# Tracing an antibody interface, mutation by mutation

The target is the molybdopterin synthase sulfur carrier subunit from Gemmatimonadota.

Target sequence: MLTSRLESAAIHVQLFARYADLLGAGSVELPAEGVATVGDVLARIRALPGGSDIGSGALVAVNLRQARPDQPVSPGDEVAVLPPLAGG

Starting antibody Fv, numbered sequentially along each chain: VH: QVQLVESGGGVVQPGRSLRLSCAASGFTFNTGNMHWVRQTPDRGLEWVAIIYLKKNIVFYADSVKGRFTISRDNYKNTLYLQMNSLRAEDTAVYFCAREEVPSRDDDQIAYWGQGTLVTVSS VL: DIQMTQSPSTLSASVGDRVTITCRASQSVRNNVAWYQQKPGKAPKLLIYKASTLQTGVPSRFSGSGSGTEFTLTISGLQPDDFVTYYCLQSEGLITFGQGTKVEIK

This is the structural model for those sequences.
């Protein structure tokens, strides 16, 4: 399976609660180029307008499973970024 | 009014399993976020797990990951904590807790049950 | 993990006193701090959230302040029911609590 392919070379990120408010969107799609891990995803998210206020304590799930910063991500993965306390 | 009532605590031997229940009322159960938090006299309050009810996403503290499972039954309005491979250090009062109603921007754990005691000893 | 160091561990005071309890975070938690009261045998009760916002129904003698790494809970004019234990909580990262402060009658 070719990772440079294929799921249009995009990683789907869902943002929850105040994180969605900070970025002005409930989701973003990231180009997969240069994104190998959950940590890379977070770095890209923090670089977006409003994203610098997403702290280091953000919780991340990949395909609905709790993930660590060093966990690999691939094009087509669904990444969720959640605050530890998230109203609603 | 929000009510949370925990049950299922007891005395068990190390290595055994126990399932805690949290009966919930006074809110729309299938949305919002709920937690398990435990307390011991010597280690104080320790967060254990969260479930994001609408999205069905769960997170665990490292101390329990792989051994504990948070789940729910929407028909019974009940949250569960399945605790496997119990250790002496899991001895604690376990609280079920819920974040404030979603209409507020400020998130905080506002509602707690009275707790259920789990004792893990030989 | 972000550590919350609470002080003092025990505080002796009289009814009517003004007391201050401090929590220090090991790194900035911005304003993501809550304060809880816990009576013996009972669940924690939320007093303050977002460092300084009073929860609905909590008496105005409770107040909170701070940002970044240092936070205080102040009780102005202690009442008999206030001689219990208090905890801080941070939610900037993975939720952690302070060790607690027991307020005792002198």
């Amino acid at each position: 399976m070719l990772t440079s392919r294929l799921e249009s070379a995009a990683i789907h990120v869902q943002l929850f609660a105040r994180y969605a408010d900070l970025l002005g969107a409930g989701s973003v799609e990231l180009p997969a180029e240069g994104v190998a891990t959950v940590g890379d995803v977070l770095a890209r998210i923090r670089a977006l307008p409003g994203g610098s206020d997403i702290g280091s304590g953000a919780l991340v799930a990949v395909n609905l499973r709790q993930a660590r910063p060093d966990q690999p991500v691939s094009p087509g993965d669904e990444v969720a970024v959640l605050p530890p306390l998230a109203g609603g | 009014q929000v009510q949370l009532v925990e049950s299922g605590g007891g005395v068990v031997q190390p290595g055994r399993s126990l399932r805690l229940s949290c009966a919930a009322s006074g809110f729309t159960f299938n949305t919002g976020n709920m937690h398990w938090v435990r307390q011991t006299p010597d280690r104080g309050l320790e967060w254990v797990a969260i479930i994001y009810l609408k999205k069905n996403i769960v997170f665990y503290a490292d101390s329990v990951k792989g051994r504990f499972t948070i789940s729910r039954d929407n028909y019974k309005n009940t949250l569960y904590l399945q605790m496997n491979s119990l250790r002496a250090e899991d001895t604690a009062v376990y609280f079920c807790a819920r974040e404030e109603v979603p209409s507020r921007d400020d998130d905080q754990i506002a509602y707690w049950g009275q707790g259920t005691l789990v004792t893990v000893s030989s | 993990d972000i550590q919350m160091t609470q002080s003092p561990s025990t505080l002796s005071a009289s009814v009517g006193d003004r007391v201050t309890i401090t929590c220090r975070a090991s790194q900035s938690v911005r304003n993501n701090v809550a304060w809880y009261q816990q009576k013996p045998g009972k669940a924690p009760k939320l007093l303050i959230y977002k460092a300084s916002t009073l929860q609905t129904g909590v008496p105005s003698r409770f107040s909170g302040s701070g940002s970044g790494t240092e936070f205080t809970l102040t009780i102005s004019g202690l009442q008999p029911d206030d001689f219990v234990t208090y905890y801080c909580l941070q939610s900037e990262g993975l939720i952690t609590f302070g060790q607690g402060t027991k307020v005792e009658i002198k």

All structures and binding effects here are computed predictions, with no experimental measurements behind them.

## Trial 1

Heavy-chain Lys55 (CDR-H2) rests against target Phe16, while Glu99 (CDR-H3) touches target Leu85 and hydrogen-bonds to the Ala86 backbone. What happens when K55L and E99Q remove both charges?

The pair is predicted to improve binding and becomes the template, the design on which further mutations are made. Leu55 stays against Phe16, and Gln99 keeps Leu85 but loses the hydrogen bond. Leucine plausibly suits an aromatic neighbor better than lysine, though neither mutation is tested alone.

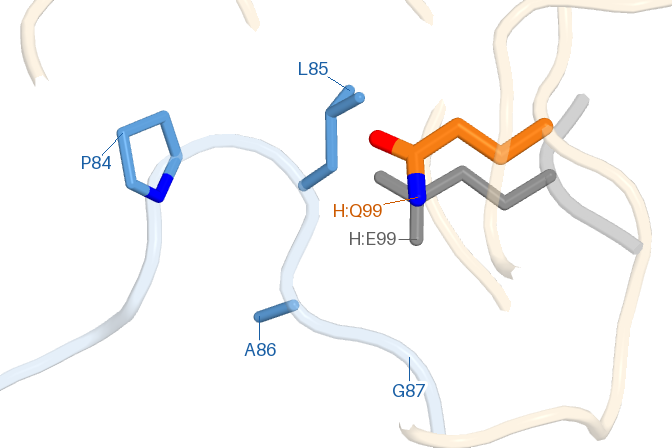
Heavy-chain E99Q beside target Leu85 and Ala86, with the old side chain gray, the new one orange and target residues blue. These views use one predicted model apiece and draw its polar contacts as dashes; the discussion ignores those that don't recur across predictions.

## Trial 2

Heavy-chain Phe59 (CDR-H2) lies against target Leu59, Val60, Gln66 and Leu82; light-chain Glu92 (CDR-L3) only grazes the target. How do heavy-chain F59M and light-chain E92F fare?

They are computed to be strongly unfavorable, so the template stands. The variant cannot be placed reliably on the target. Flexible methionine may be a poor substitute for a flat ring, but the new light-chain bulk could also be responsible.

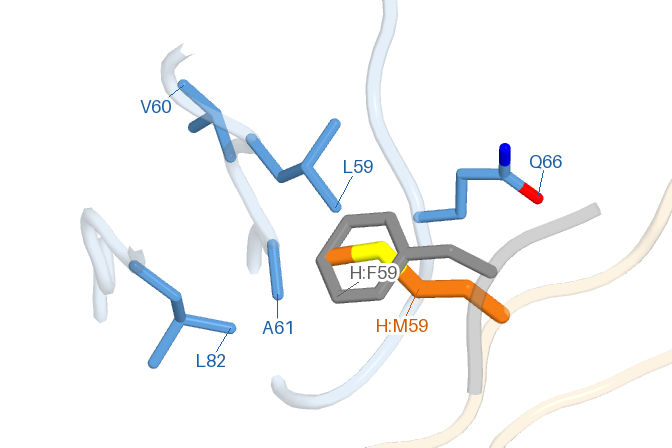
Heavy-chain F59M with target Leu59, Val60, Gln66 and Leu82.

## Trial 3

In the heavy chain, Val58 (CDR-H2) skims target Gln66, Gln99 touches Leu85, and Asp107 (CDR-H3) bonds to the Gly87 backbone. Light-chain Asn32 (CDR-L1) has no stable partner. What follows from heavy-chain V58E, Q99E and D107A with light-chain N32Y?

Binding is predicted to improve, and all four enter the template. Tyr32 packs against and hydrogen-bonds to target Arg18, Ala107 nestles against Leu85 and Ala86, and Glu99 recovers its Ala86 bond. Glu58 remains peripheral. The gain may come from covering Arg18 and putting a small nonpolar group beside Leu85.

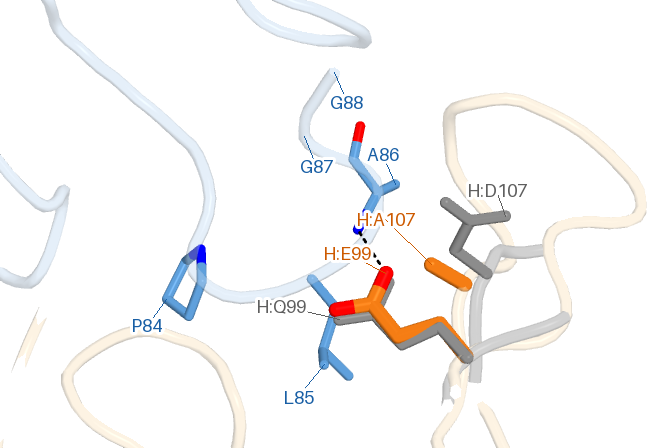
Heavy-chain Q99E and D107A beside target residues Pro84 to Gly88.

## Trial 4

Heavy-chain Phe59 covers its largely nonpolar patch, and Arg104 (CDR-H3) binds the target's Ala17 backbone and Asp21. Light-chain Tyr32 holds Arg18, while Gly93 (CDR-L3) grazes Gly57 and Pro84. What do heavy-chain F59W and R104M do alongside light-chain Y32N and G93N?

This combination is predicted to impair binding severely and is dropped. Trp59 misses target Ala61 and Leu82, Met104 cannot form the Asp21 salt bridge, and Asn32 hardly reaches Arg18. Asn93 meets Gly57, apparently too little compensation. A larger ring need not cover more of a patch.

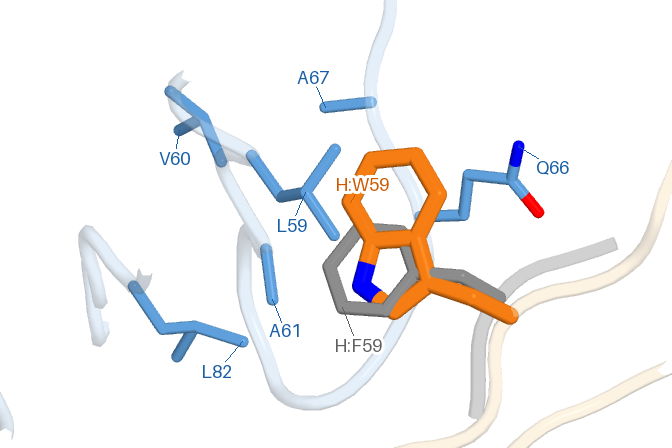
Heavy-chain F59W with target Leu59, Ala61, Gln66 and Leu82.

## Trial 5

Heavy-chain Asn33 (CDR-H1) bonds to the target's Gly87 backbone, and Leu55 touches Phe16 and Gly88. Light-chain Arg30 (CDR-L1) bonds to the Asp53 backbone but sits near positive Arg18; Gly93 is marginal. Where do heavy-chain N33Y and L55G with light-chain R30G and G93S lead?

The result is computed to be highly unfavorable, leaving the template unchanged. Tyr33 touches Ala86 and Gly87 without hydrogen bonding, both new glycines lose contact, and Ser93 adds little. These losses probably outweigh any relief of charge repulsion.

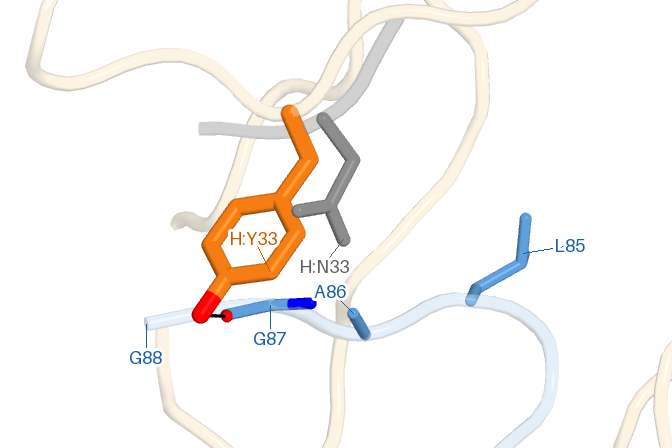
Heavy-chain N33Y beside target Ala86 and Gly87.

## Trial 6

Heavy-chain Arg104 engages target Ala17 and Asp21, and light-chain Ser91 (CDR-L3) touches Leu85. What is the effect of heavy-chain R104F with light-chain S91G?

The pair is predicted to impair binding and is set aside. Phe104 finds no steady partner, and Gly91 barely reaches Leu85. A phenyl ring offers neither charge nor hydrogen-bond donors, which likely matters beside an aspartate.

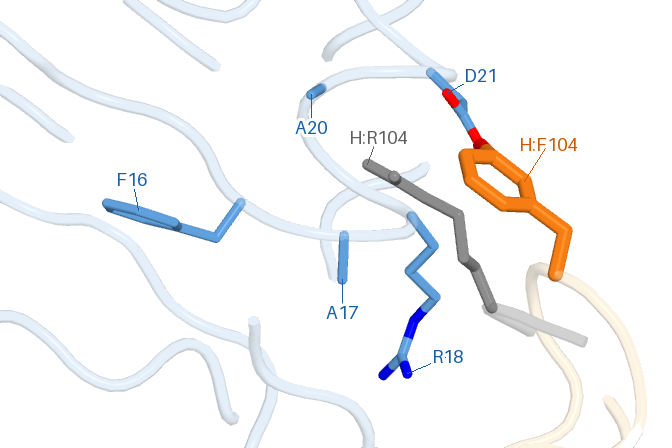
Heavy-chain R104F near target Ala17 and Asp21.

## Trial 7

Heavy-chain Asn33 bonds to target Gly87, while light-chain Leu94 (CDR-L3) only brushes Gly57, Leu59 and Pro84. What comes of heavy-chain N33E and light-chain L94M?

Together they are computed to be favorable, and the template takes both. Glu33 hydrogen-bonds along the backbone of Ala86, Gly87 and Gly88, and Met94 settles against Leu59. Greater reach may help both, with the carboxylate well suited to accepting bonds from the backbone NH groups of the target's tail.

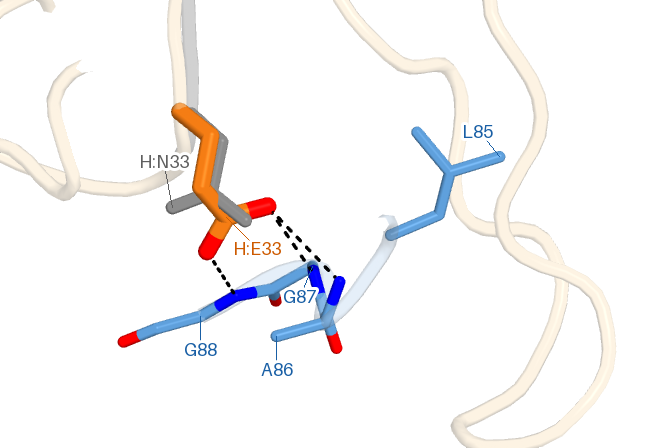
Heavy-chain N33E with target Ala86, Gly87 and Gly88.

## Trial 8

Heavy-chain Glu99 and light-chain Ser91 flank target Leu85, heavy-chain Arg104 holds Ala17 and Asp21, and light-chain Gly93 skims Gly57. How does the design respond to heavy-chain E99P and R104K with light-chain S91I and G93L?

Predicted binding is impaired, so none is kept. Pro99 and Ile91 still touch Leu85, Ile91 bonds to Arg18 through its backbone, and Leu93 reaches Gly55 through Gly57. However, Lys104 retains only the salt bridge, and heavy-chain Glu33 releases Gly88. The added packing may not repay the lost hydrogen bonds.

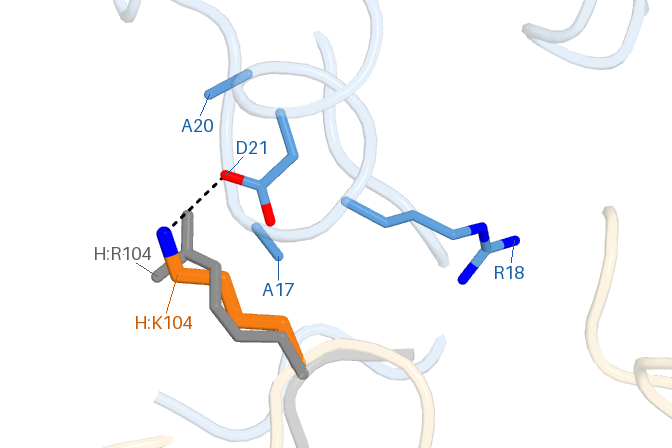
Heavy-chain R104K near target Ala17 and Asp21.

## Trial 9

Heavy-chain Asp105 (CDR-H3) barely meets target Arg18, which light-chain Tyr32 holds closely. What if heavy-chain D105N is paired with light-chain Y32I?

Computed binding is essentially unchanged, and the template stays. Ile32 loses contact, but Asn105 packs against Arg18 and bonds to its backbone and to Asp21. Heavy-chain Arg104 also lets go of Ala17. Gains and losses appear to cancel.

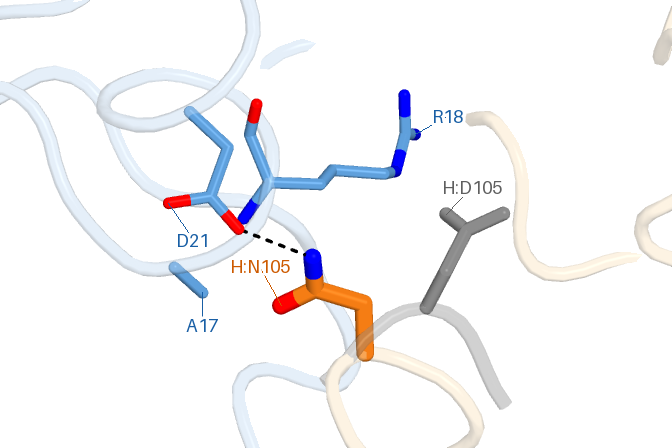
Heavy-chain D105N with target Ala17, Arg18 and Asp21.

## Trial 10

Heavy-chain Glu58 grazes target Gln66, while Phe59 spans Leu59, Val60, Ala61, Gln66 and Leu82. What do E58Y and F59I do here?

They are predicted to impair binding sharply and are discarded. Tyr58 stays peripheral, and Ile59 keeps only Leu59 and Gln66. The shorter, branched side chain probably leaves the patch underfilled, so being hydrophobic seems insufficient.

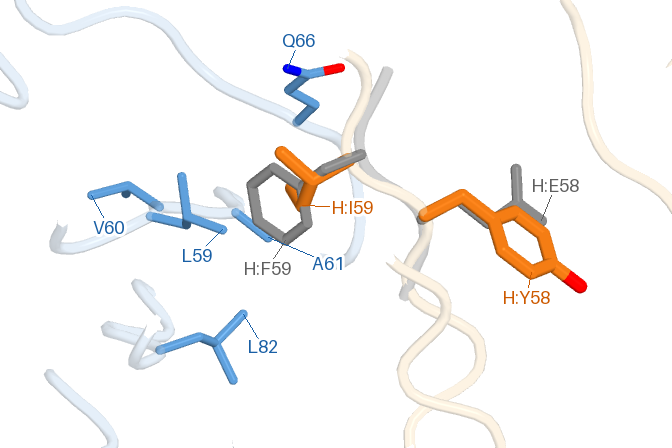
Heavy-chain F59I and E58Y with target Leu59, Val60, Ala61, Gln66 and Leu82.

## Trial 11

Heavy-chain Thr31 (CDR-H1) makes no lasting contact, and Leu55 lies against target Phe16. How do T31N and L55K compare with the template?

The pair is computed to be unfavorable and is not adopted. Asn31 remains unengaged and Lys55 still meets Phe16, but heavy-chain Glu33 loses its bonds to Ala86 and Gly87. Together with trial 1, this suggests a preference for leucine at 55, possibly through effects on neighboring contacts.

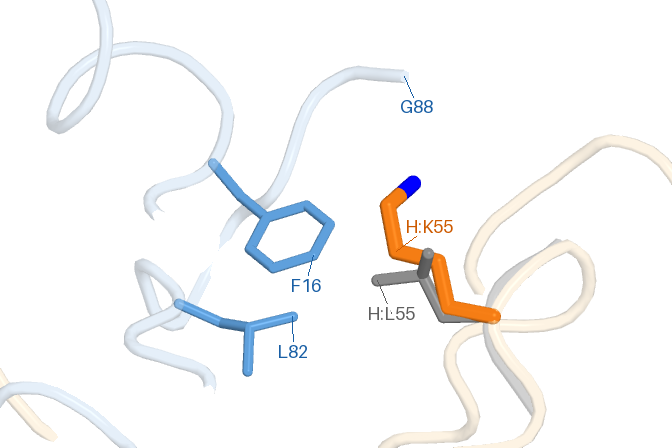
Heavy-chain L55K near target Phe16, Leu82 and Gly88.

## Trial 12

Heavy-chain Glu33 grips the target's tail, Leu55 touches Phe16, and Glu58 skims Gln66; light-chain Tyr32 holds Arg18. What happens with heavy-chain E33N, L55E and E58V plus light-chain Y32N?

A large impairment of binding is predicted, and the template is retained. Asn33 scarcely touches the tail, Glu55 leaves Phe16, Asn32 leaves Arg18, and Val58 stays marginal. With several anchors gone together, the loss cannot be assigned to one.

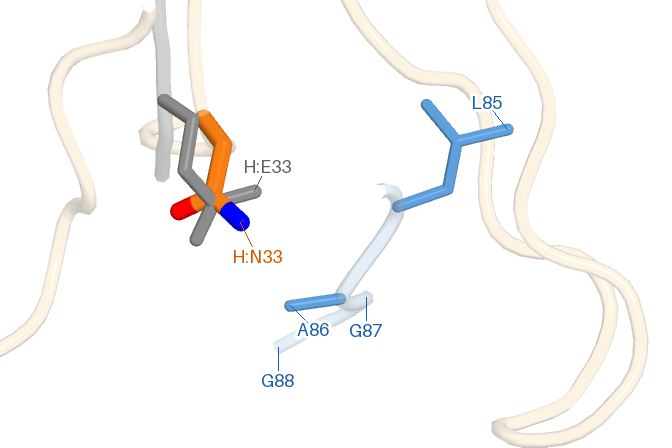
Heavy-chain E33N beside target Ala86, Gly87 and Gly88.

## Trial 13

Heavy-chain Tyr52 (CDR-H2) touches target Leu82 and Ala86 and bonds to the Pro83 backbone. Light-chain Glu92 now pairs with Arg18 and bonds to the Gly55 backbone. What results from heavy-chain Y52S and light-chain E92D?

The pair is computed to be roughly neutral and is not carried forward. Ser52 loses contact, and Asp92 trades its partners for a backbone bond to Gly57. New interactions elsewhere may compensate, including a salt bridge from light-chain Arg30 to target Asp53.

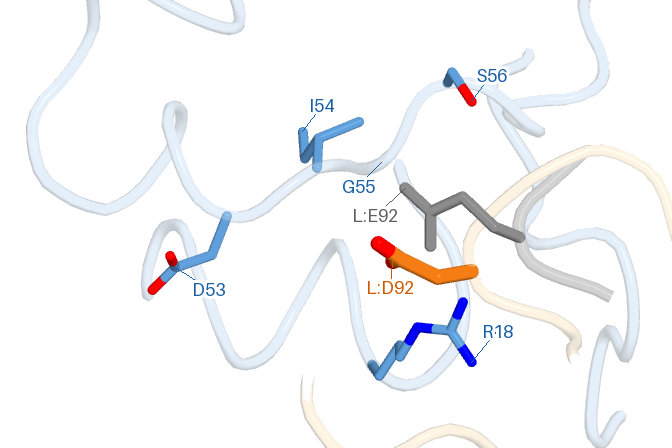
Light-chain E92D near target Arg18 and Gly55.

## Trial 14

In the heavy chain, Ile50 (CDR-H2) grazes target Pro84, Glu58 skims Gln66, Phe59 covers its patch, and Val101 (CDR-H3) touches Gly87. What do I50W, E58T, F59M and V101N produce?

The set is computed to be very unfavorable, so the template holds. No dependable binding arrangement emerges. F59M recurs from trial 2, which makes it a suspect, although bulky Trp50 could also crowd the interface.

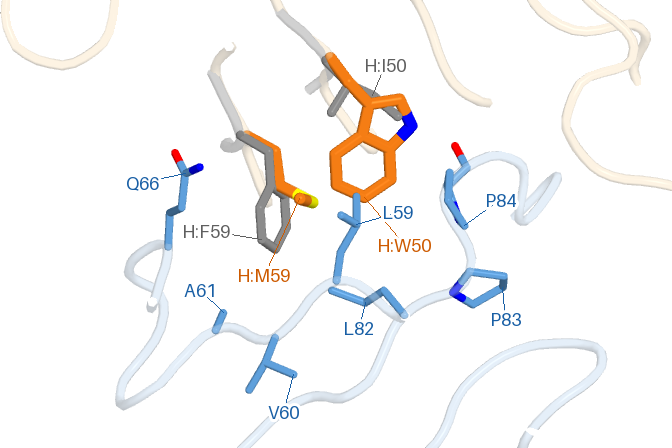
Heavy-chain F59M and I50W, laid onto the template's pose, near target Leu59, Leu82 and Pro84.

## Trial 15

Heavy-chain Glu33 binds the tail backbone, and Ile57 (CDR-H2) sits against target Ala61, Leu64 and Leu82. How do E33D and I57E play out?

They are predicted to impair binding greatly and are left behind. The complex cannot be modelled with confidence. Burying a carboxylate among nonpolar side chains is likely costly, and aspartate may be too short to replace Glu33.

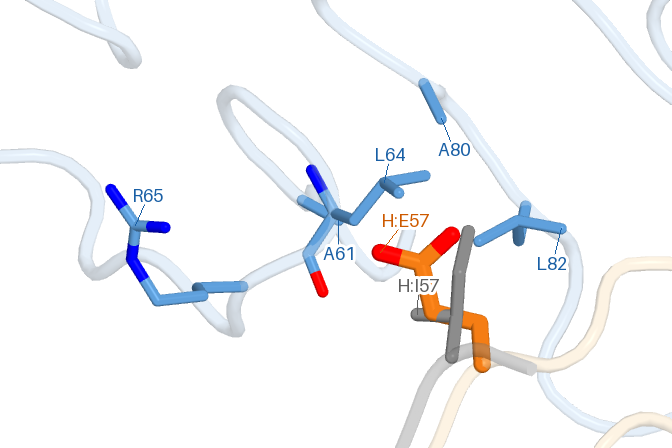
Heavy-chain I57E, laid onto the template's pose, near target Ala61, Leu64 and Leu82.

## Trial 16

Heavy-chain Asp105 grazes target Arg18. In the light chain, Arg30 bonds to the Asp53 backbone, Tyr32 holds Arg18, and Ser91 touches Leu85. What follows from heavy-chain D105Y with light-chain R30Y, Y32R and S91D?

Predicted binding hardly moves, and the template remains. Tyr105 covers Arg18 and bonds to Asp21, Tyr30 bonds to the Ser52 backbone, and Asp91 keeps Leu85. Arg32, however, puts positive charge against Arg18, perhaps offsetting the gains.

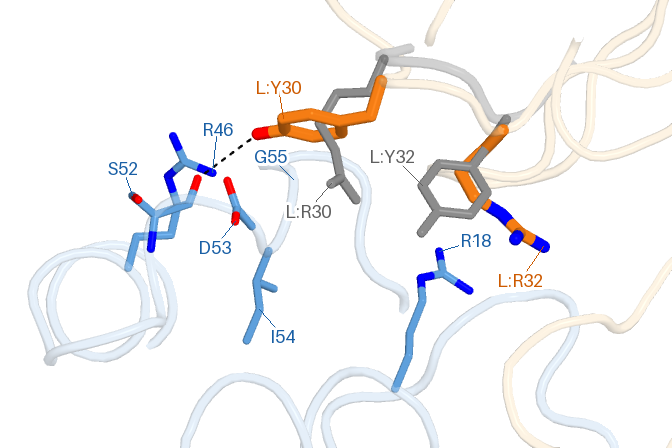
Light-chain R30Y and Y32R near target Arg18, Ser52 and Asp53.

## Trial 17

Heavy-chain Glu33 bonds along target Ala86 to Gly88, and light-chain Gly93 brushes Gly57 and Pro84. What does the charge reversal of heavy-chain E33K do alongside light-chain G93S?

This pair is computed to be strongly unfavorable and is rejected. Lys33 bonds instead to the Leu85 and Gly87 backbone, Ser93 touches Gly57, and heavy-chain Tyr52, Ile57 and Phe59 each lose some packing. Lysine donates hydrogen bonds where glutamate accepts them, so it may reposition the tail.

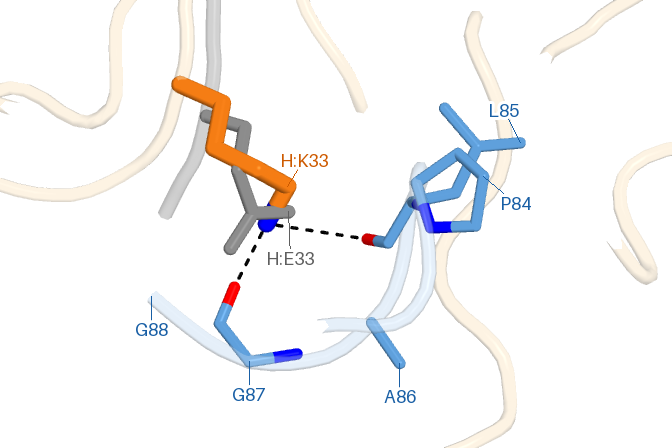
Heavy-chain E33K beside target residues Leu85 to Gly88.

## What this target wants from a binder

The best design is the template from trial 7, predicted to bind far better than the start, with a confidently modelled interface. It carries heavy-chain N33E, K55L, V58E and D107A and light-chain N32Y and L94M.

Final sequence: VH: QVQLVESGGGVVQPGRSLRLSCAASGFTFNTGEMHWVRQTPDRGLEWVAIIYLKLNIEFYADSVKGRFTISRDNYKNTLYLQMNSLRAEDTAVYFCAREEVPSRDDAQIAYWGQGTLVTVSS VL: DIQMTQSPSTLSASVGDRVTITCRASQSVRNYVAWYQQKPGKAPKLLIYKASTLQTGVPSRFSGSGSGTEFTLTISGLQPDDFVTYYCLQSEGMITFGQGTKVEIK

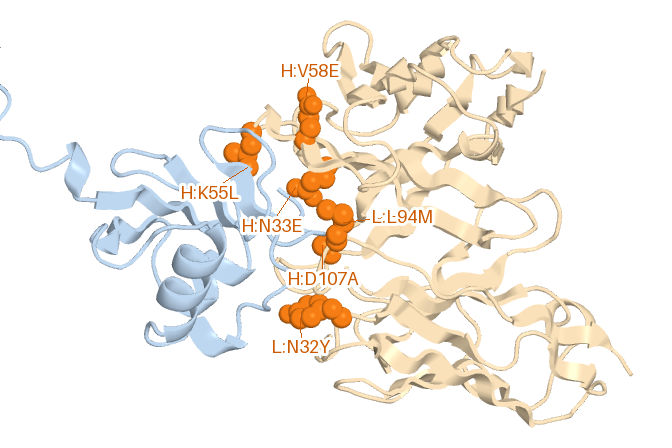
The final complex, with the target pale blue, the binder pale orange and side chains that differ from the start as orange spheres.

Every trial combines mutations, so individual preferences are inferred. On the target's nonpolar face, the predictions favor heavy-chain Phe59 over Leu59, Ala61 and Leu82, Ile57 beside Leu64, and Leu55 against Phe16, with light-chain Met94 reaching Leu59. At the tail, they favor heavy-chain Glu33 for backbone hydrogen bonds and small, nonpolar Ala107 beside Leu85.

Around target Arg18 and Asp21, they favor heavy-chain Arg104 and a partner that covers Arg18, either light-chain Tyr32 or perhaps asparagine or tyrosine at heavy-chain 105. Heavy-chain Tyr52 and light-chain Glu92 appear more negotiable.

The predictions argue against replacing heavy-chain Phe59 or Arg104, putting charge at heavy-chain 55 or 57, and shortening Glu33 or reversing its charge.